Designing a minibinder against UPF0235 protein PM1313 from Pasteurella multocida

Target sequence: MTQLPAVEKQEEHLRLRIFLQPKASKDQIVGLHDNELKITITAPPIDGQANAHLLKFLSKTFKVPKSSIVLEKGELNRHKQILIPNPKVIPTEVNVLLK

Starting binder, 94 residues: SRRRLRRARRRVRRLLYRLGEALARGESRESPEVRRLIRRIIRELVRIGEEREAQRILNEVLSEIYYEDPALVDAELYYDLHEELEEEFERRSQ

The predicted pose of the binder on its target:
Amino acid sequence: MTQLPAVEKQEEHLRLRIFLQPKASKDQIVGLHDNELKITITAPPIDGQANAHLLKFLSKTFKVPKSSIVLEKGELNRHKQILIPNPKVIPTEVNVLLK
Amino acid sequence: SRRRLRRARRRVRRLLYRLGEALARGESRESPEVRRLIRRIIRELVRIGEEREAQRILNEVLSEIYYEDPALVDAELYYDLHEELEEEFERRSQ
């Protein structure tokens, strides 16, 4: 019954376990969904478009270089694990899930 | 071989196209016809042998079909097929 958290802080890094919903009407962090962080994006999943768009959205949201964000798991899956090093901003939807 | 791989890719493409058409005309994701097509697609991909290569082929073919007719591949189908393929490889590794 032990599950890894949707949002986890490790040293200076933030790890996100994401439930991605592509082809939505807007990009947003929705909140907790089945022990994952639900994020919507407008891009389709085809040809890496969703992944590229997600990384761009996270870069802008957490104020980190896009190239520093690591897609650790879920290249072809809606369930993604992403590492964000040293975020300058932590949005409210994520901050409320820490601790 | 490369020739065997090309034939497998063509079979997978035909099956994916048929699946897309069935879903586009309103067949349920749970219908026997749709489930049979999905199982055939997964079997063909598993016969490629390695998950990484099978997932690459699935991704490439779905993308090709999408660019020809976006109605034949939606986001749920894309993710469901990749996840079912992953699950099948996991079952066979046990």

The site on PM1313 consists mostly of loops. Target residues P22, P44, P45, I46 and L76 offer nonpolar surface, while K23, D47, Q49, N77 and R78 offer charges and hydrogen-bonding groups. The binder faces them with its third and fourth helices.

All structures here are generated by computer, and the effects on binding are predicted from them rather than measured. Each step makes one substitution in the reference, the best design so far, and is compared with it.

1. Problem: What follows from Y79Q, in the binder's fourth helix? Solution: A large predicted loss. Y79 lies against target P22, P45, L76, N77 and R78, whereas the glutamine variant cannot be placed on the target with confidence. A flexible amide probably cannot replace the broad ring that spans these loops.

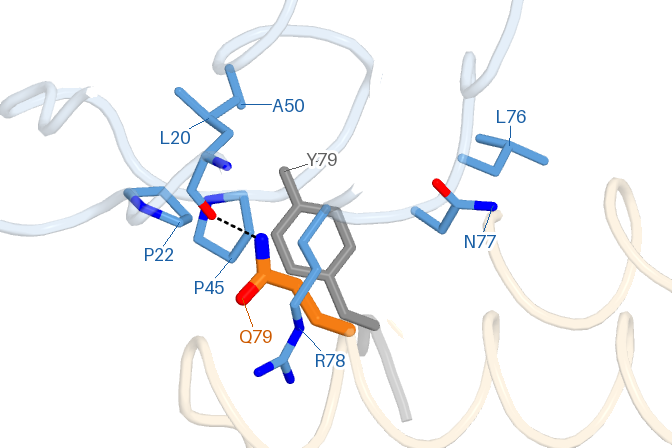
Y79Q near target P22, P45, L76 and R78, with the old side chain gray, the new one orange and target residues blue. Dashes in these pictures mark polar contacts in a single prediction; the description keeps to bonds found in a majority of the models.

2. Problem: How does F89L, farther along that helix, fare? Solution: It comes out behind in the prediction. Neither phenylalanine nor the smaller leucine makes lasting contact with the target, so the contacts do not explain the loss.

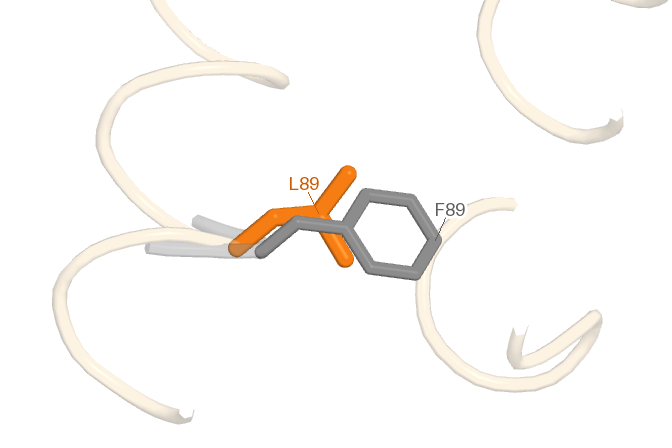
F89L, with no target residue close enough to draw.

3. Problem: What happens when Y79W exchanges one aromatic side chain for another? Solution: Predicted affinity is lower. Tryptophan touches the same five target residues as tyrosine, but binder E83 stops packing against target R78. The larger ring may preserve the general fit while disturbing its neighbor.

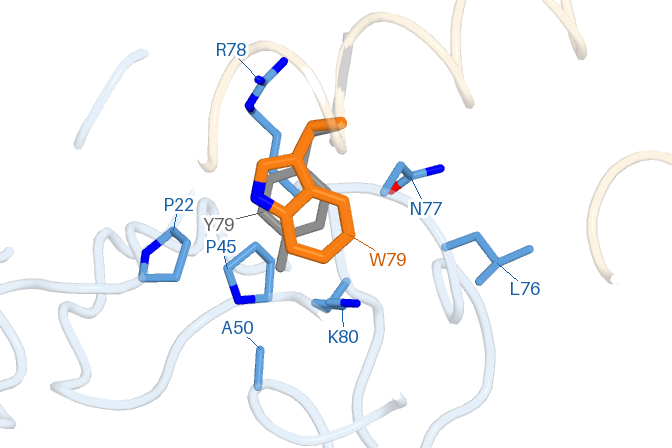
Y79W among target P22, P45, L76, N77 and R78.

4. Problem: What does Y78I do at the adjacent binder position? Solution: The prediction is essentially unchanged. Tyrosine covers target P45 and I46, while isoleucine reaches only P45. The branched hydrocarbon seems to supply enough nonpolar contact, but offers no advantage and is not kept.

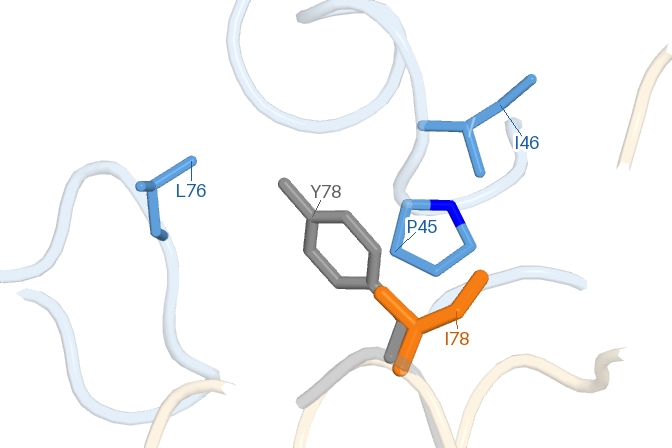
Y78I beside target P45, I46 and L76.

5. Problem: How does the design respond to E76M in the fourth helix? Solution: It is strongly disfavored by the calculation. Binder E76 forms a salt bridge with target R78; with uncharged methionine, no reliable binding arrangement emerges. The charge pair probably helps position the helix.

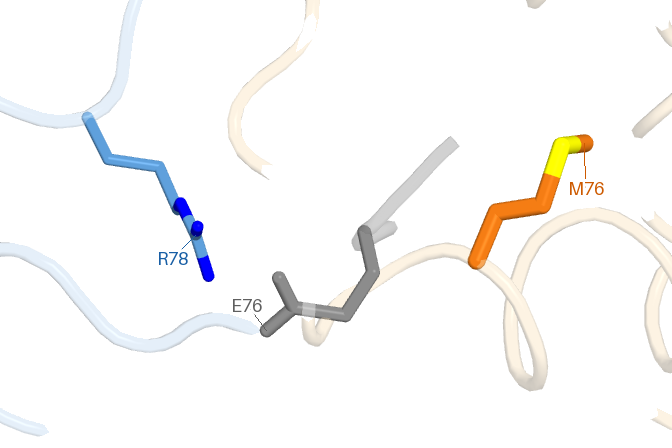
E76M beside target R78.

6. Problem: What is the effect of D80E, which lengthens an acid in the same helix? Solution: Predicted affinity is much lower. Aspartate makes a salt bridge with target R78, but glutamate only grazes it, and binder E83 loses its packing against target N77. Since the charge is unchanged, its placement appears to be what matters.

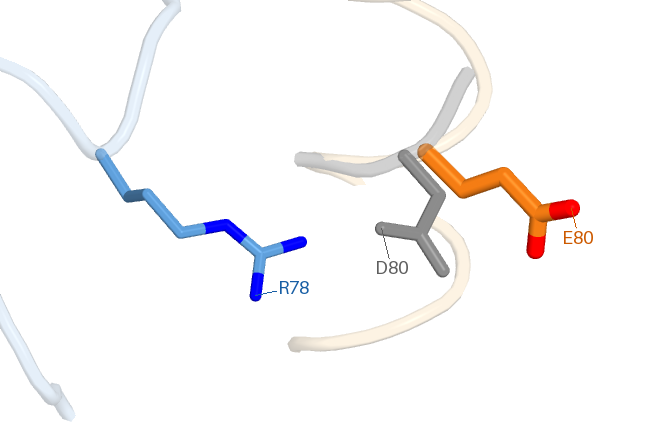
D80E beside target R78.

7. Problem: Where does E86Q, an acid-to-amide substitution in the fourth helix, leave the design? Solution: About level with the reference in the prediction. Both side chains hydrogen-bond to target N77, so this contact does not seem to need a charge. Binder E83 stops packing against N77 without evident cost. E86 stays.

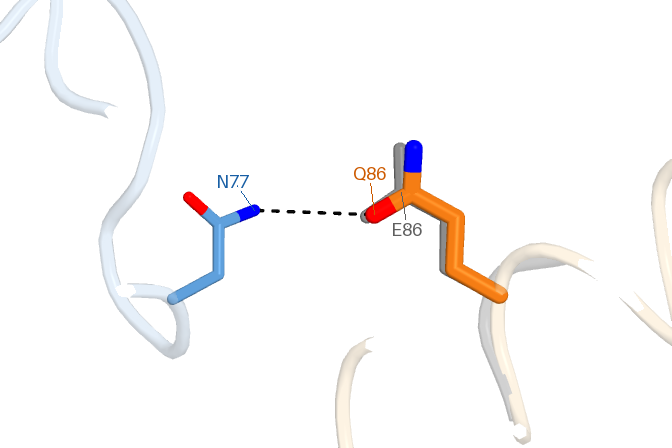
E86Q beside target N77.

8. Problem: How does H82M, also in the fourth helix, compare? Solution: It comes out behind in the prediction. Methionine rests against target L76 as histidine does. Elsewhere, binder Y66 gains contact with target P44, but binder N59 and E83 lose their packing against L76 and N77, respectively. A longer, greasier side chain may shift the surrounding fit.

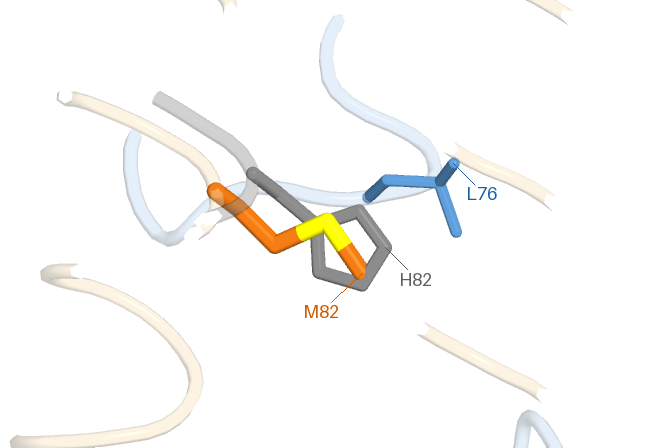
H82M beside target L76.

9. Problem: What comes of E83L, one position along? Solution: A large predicted loss. E83 lies against target N77 and R78, hydrogen-bonds to the R78 backbone and pairs with its charge. Leucine can make neither polar interaction and finds no stable contact. Binder N59 also loses target L76, E76 its salt bridge to R78, and E86 its hydrogen bond to N77, suggesting that E83 steadies the wider interface.

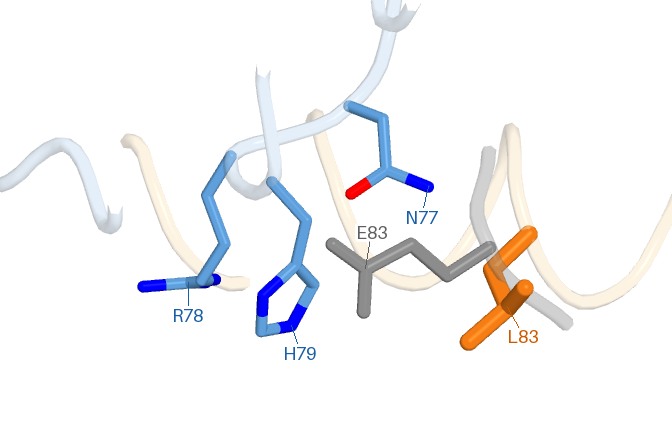
E83L near target N77, R78 and H79.

10. Problem: What happens when E76D shortens the binder's acid at position 76? Solution: Predicted affinity is about the same. Aspartate retains the salt bridge with target R78. Together with step 5, this suggests that charge matters more than length here. The starting design remains the reference.

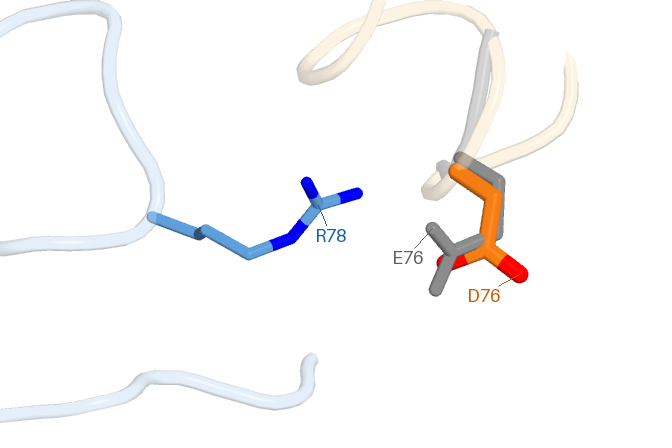
E76D beside target R78.

11. Problem: What does L19A do in the binder's first helix? Solution: It comes out ahead in the prediction and is carried forward in the new reference. Neither residue has a lasting target contact, although binder Y66 now meets target P44 and binder N59 leaves target L76. The smaller side chain may alter how the helices settle together, but no direct contact explains the gain.

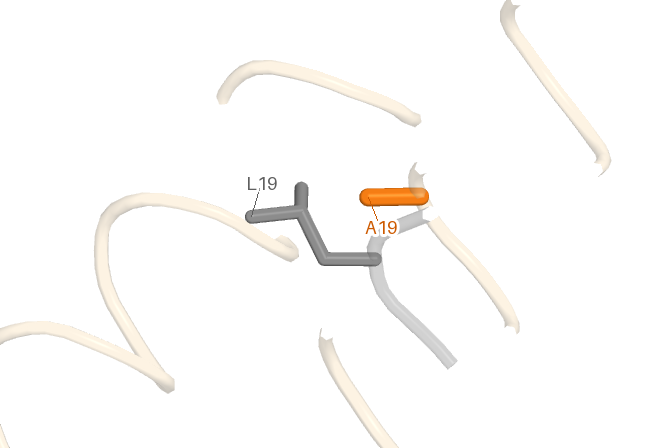
L19A, with no target residue near enough to show.

12. Problem: How does A75M, in the fourth helix, fare against this reference? Solution: It is disfavored by the calculation. In the reference, alanine sits against target K23 and P45. Methionine keeps only P45, and the hydrogen bond from binder E86 to target N77 disappears. A small side chain probably lets the helix approach these loops more closely.

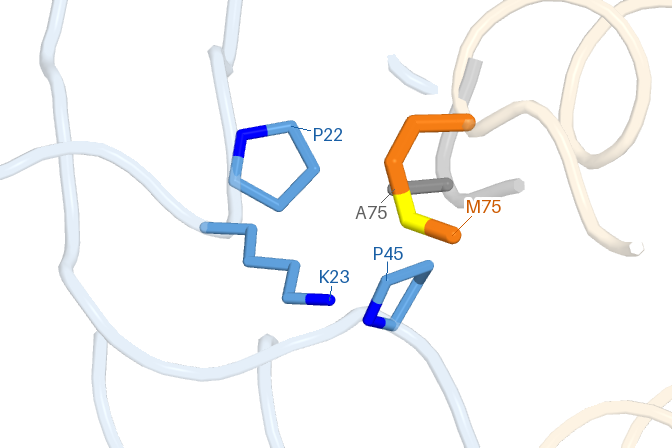
A75M near target P22, K23 and P45.

13. Problem: What follows from Y78L in the same helix? Solution: A predicted loss. Leucine touches target P45 and I46, just as tyrosine does. Shape may matter, but the contacts do not explain why leucine falls behind when isoleucine holds level against the earlier reference.

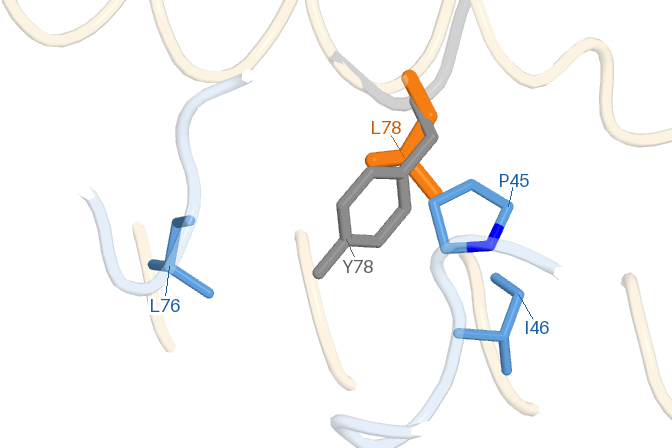
Y78L beside target P45, I46 and L76.

14. Problem: What happens when Y79E puts another binder acid near target R78? Solution: It comes out far behind in the prediction. The ring's broad packing gives way to a complex with no dependable orientation. With glutamine also far behind and tryptophan less so, this position seems to need an aromatic surface, preferably of tyrosine's size.

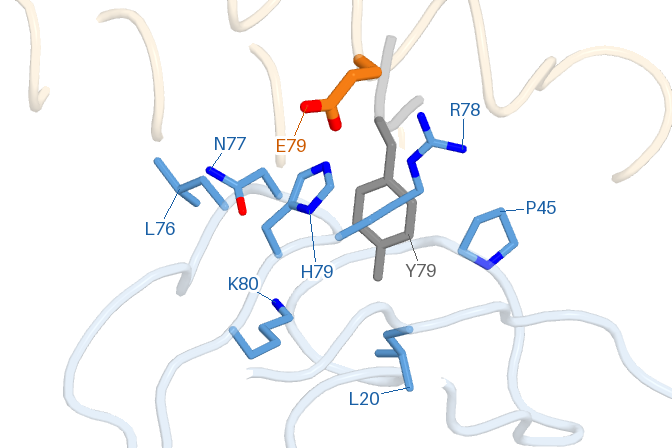
Y79E among target L20, P45, L76, N77 and R78.

15. Problem: What is the effect of H82R in the fourth helix? Solution: Predicted affinity is much lower. Arginine still touches target L76 and adds a hydrogen bond to its backbone. New hydrogen bonds also link binder N59 to target D47 and the binder's V73 backbone to target K23. However, binder Y67 loses its hydrogen bond to D47, while Y79 and E83 lose packing against L76 and R78, respectively. The long, positive side chain may displace contacts worth more than those it brings.

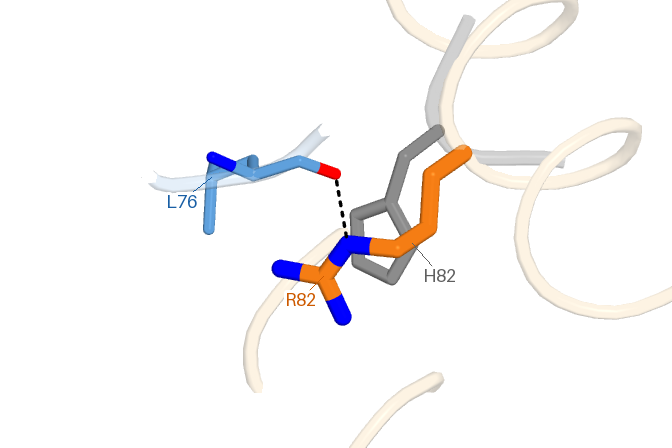
H82R beside target L76.

16. Problem: How does the binder fare with E83Y? Solution: The calculation strongly disfavors it. Tyrosine holds none of glutamate's contacts with target N77 and R78, and binder E86 loses its hydrogen bond to N77. As with leucine, the likely cause is removal of a carboxylate that suits this arginine and its backbone.

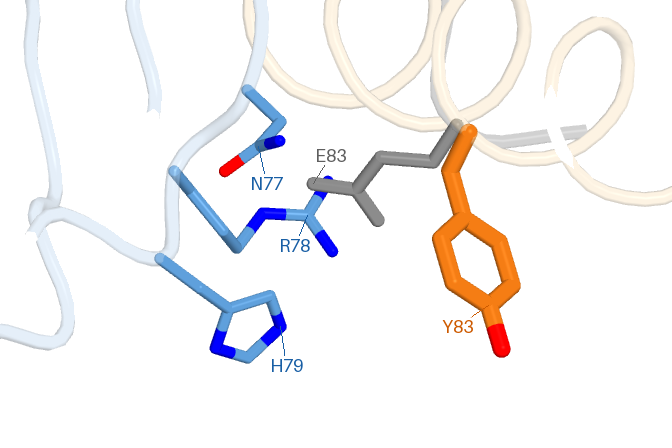
E83Y near target N77, R78 and H79.

17. Problem: What comes of H82N, which trades the binder's histidine for an amide? Solution: A predicted gain, and the substitution joins L19A in the reference. Asparagine keeps the contact with target L76, although binder E86 loses its hydrogen bond to target N77. No new contact accounts for the gain. Given the methionine and arginine results, a compact polar residue may simply fit better.

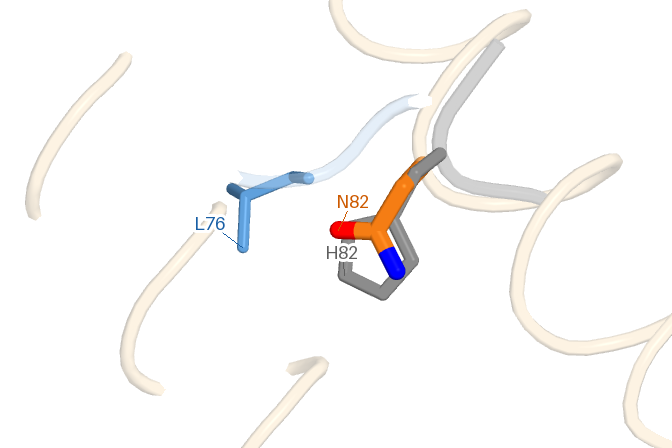
H82N beside target L76.

18. Problem: What does L15I do in the binder's first helix? Solution: The prediction barely moves. Neither isomer contacts the target consistently, and the altered branching appears to be tolerated. The reference keeps L15.

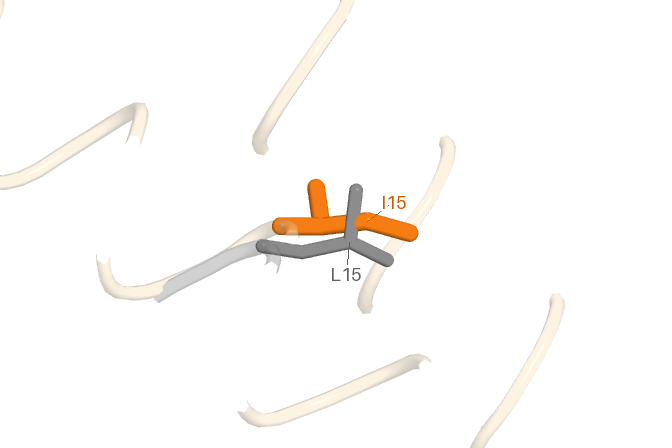
L15I, with no target residue close enough to draw.

19. Problem: How does A24R, which adds a positive charge to the first helix, compare? Solution: It comes out about even in the prediction. Arginine, like alanine, has no regular partner on the target, which may be why the charge matters little. It is not carried forward.

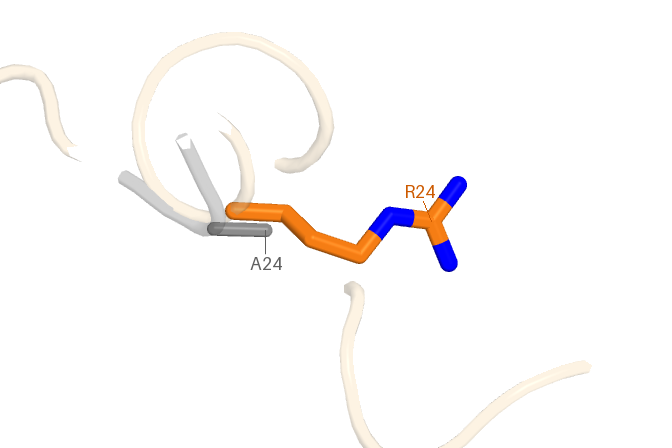
A24R, with no target residue near enough to show.

The best design combines L19A and H82N: SRRRLRRARRRVRRLLYRAGEALARGESRESPEVRRLIRRIIRELVRIGEEREAQRILNEVLSEIYYEDPALVDAELYYDLNEELEEEFERRSQ

It comes out far ahead of the start in the prediction, and its interface is modelled with confidence. Alongside the fourth-helix contacts, binder Q55 touches target L76 and binder S63 hydrogen-bonds to target D47. Binder R29 lies near target R78, a possible repulsion that no step tests.

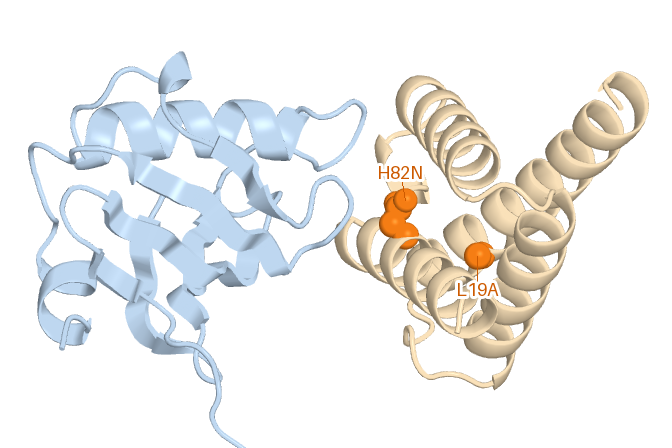
The final complex, with the target pale blue, the binder pale orange and the side chains changed by L19A and H82N as orange spheres.

For this target, the predictions favor a helix that surrounds R78 with acids and lays an aromatic ring across the nearby loops. On the binder, that means glutamate or aspartate at 76, aspartate at 80, glutamate at 83 and tyrosine at 79. They also favor small alanine at 75 beside target P45, compact asparagine at 82 beside target L76, and alanine at 19, away from the interface. Position 78 accepts tyrosine or, in the starting design, isoleucine. In the third helix, Y66 and Y67 cover target I46, with Y67 also hydrogen-bonding to target D47 and Q49, though neither is varied here.

The predictions argue against replacing the binder's acids at 76 and 83 with hydrophobic residues, lengthening the acid at 80, or giving up the ring at 79. They also disfavor tryptophan at 79, leucine at 78 or 89, and long side chains at 75 or 82, even one that adds hydrogen bonds.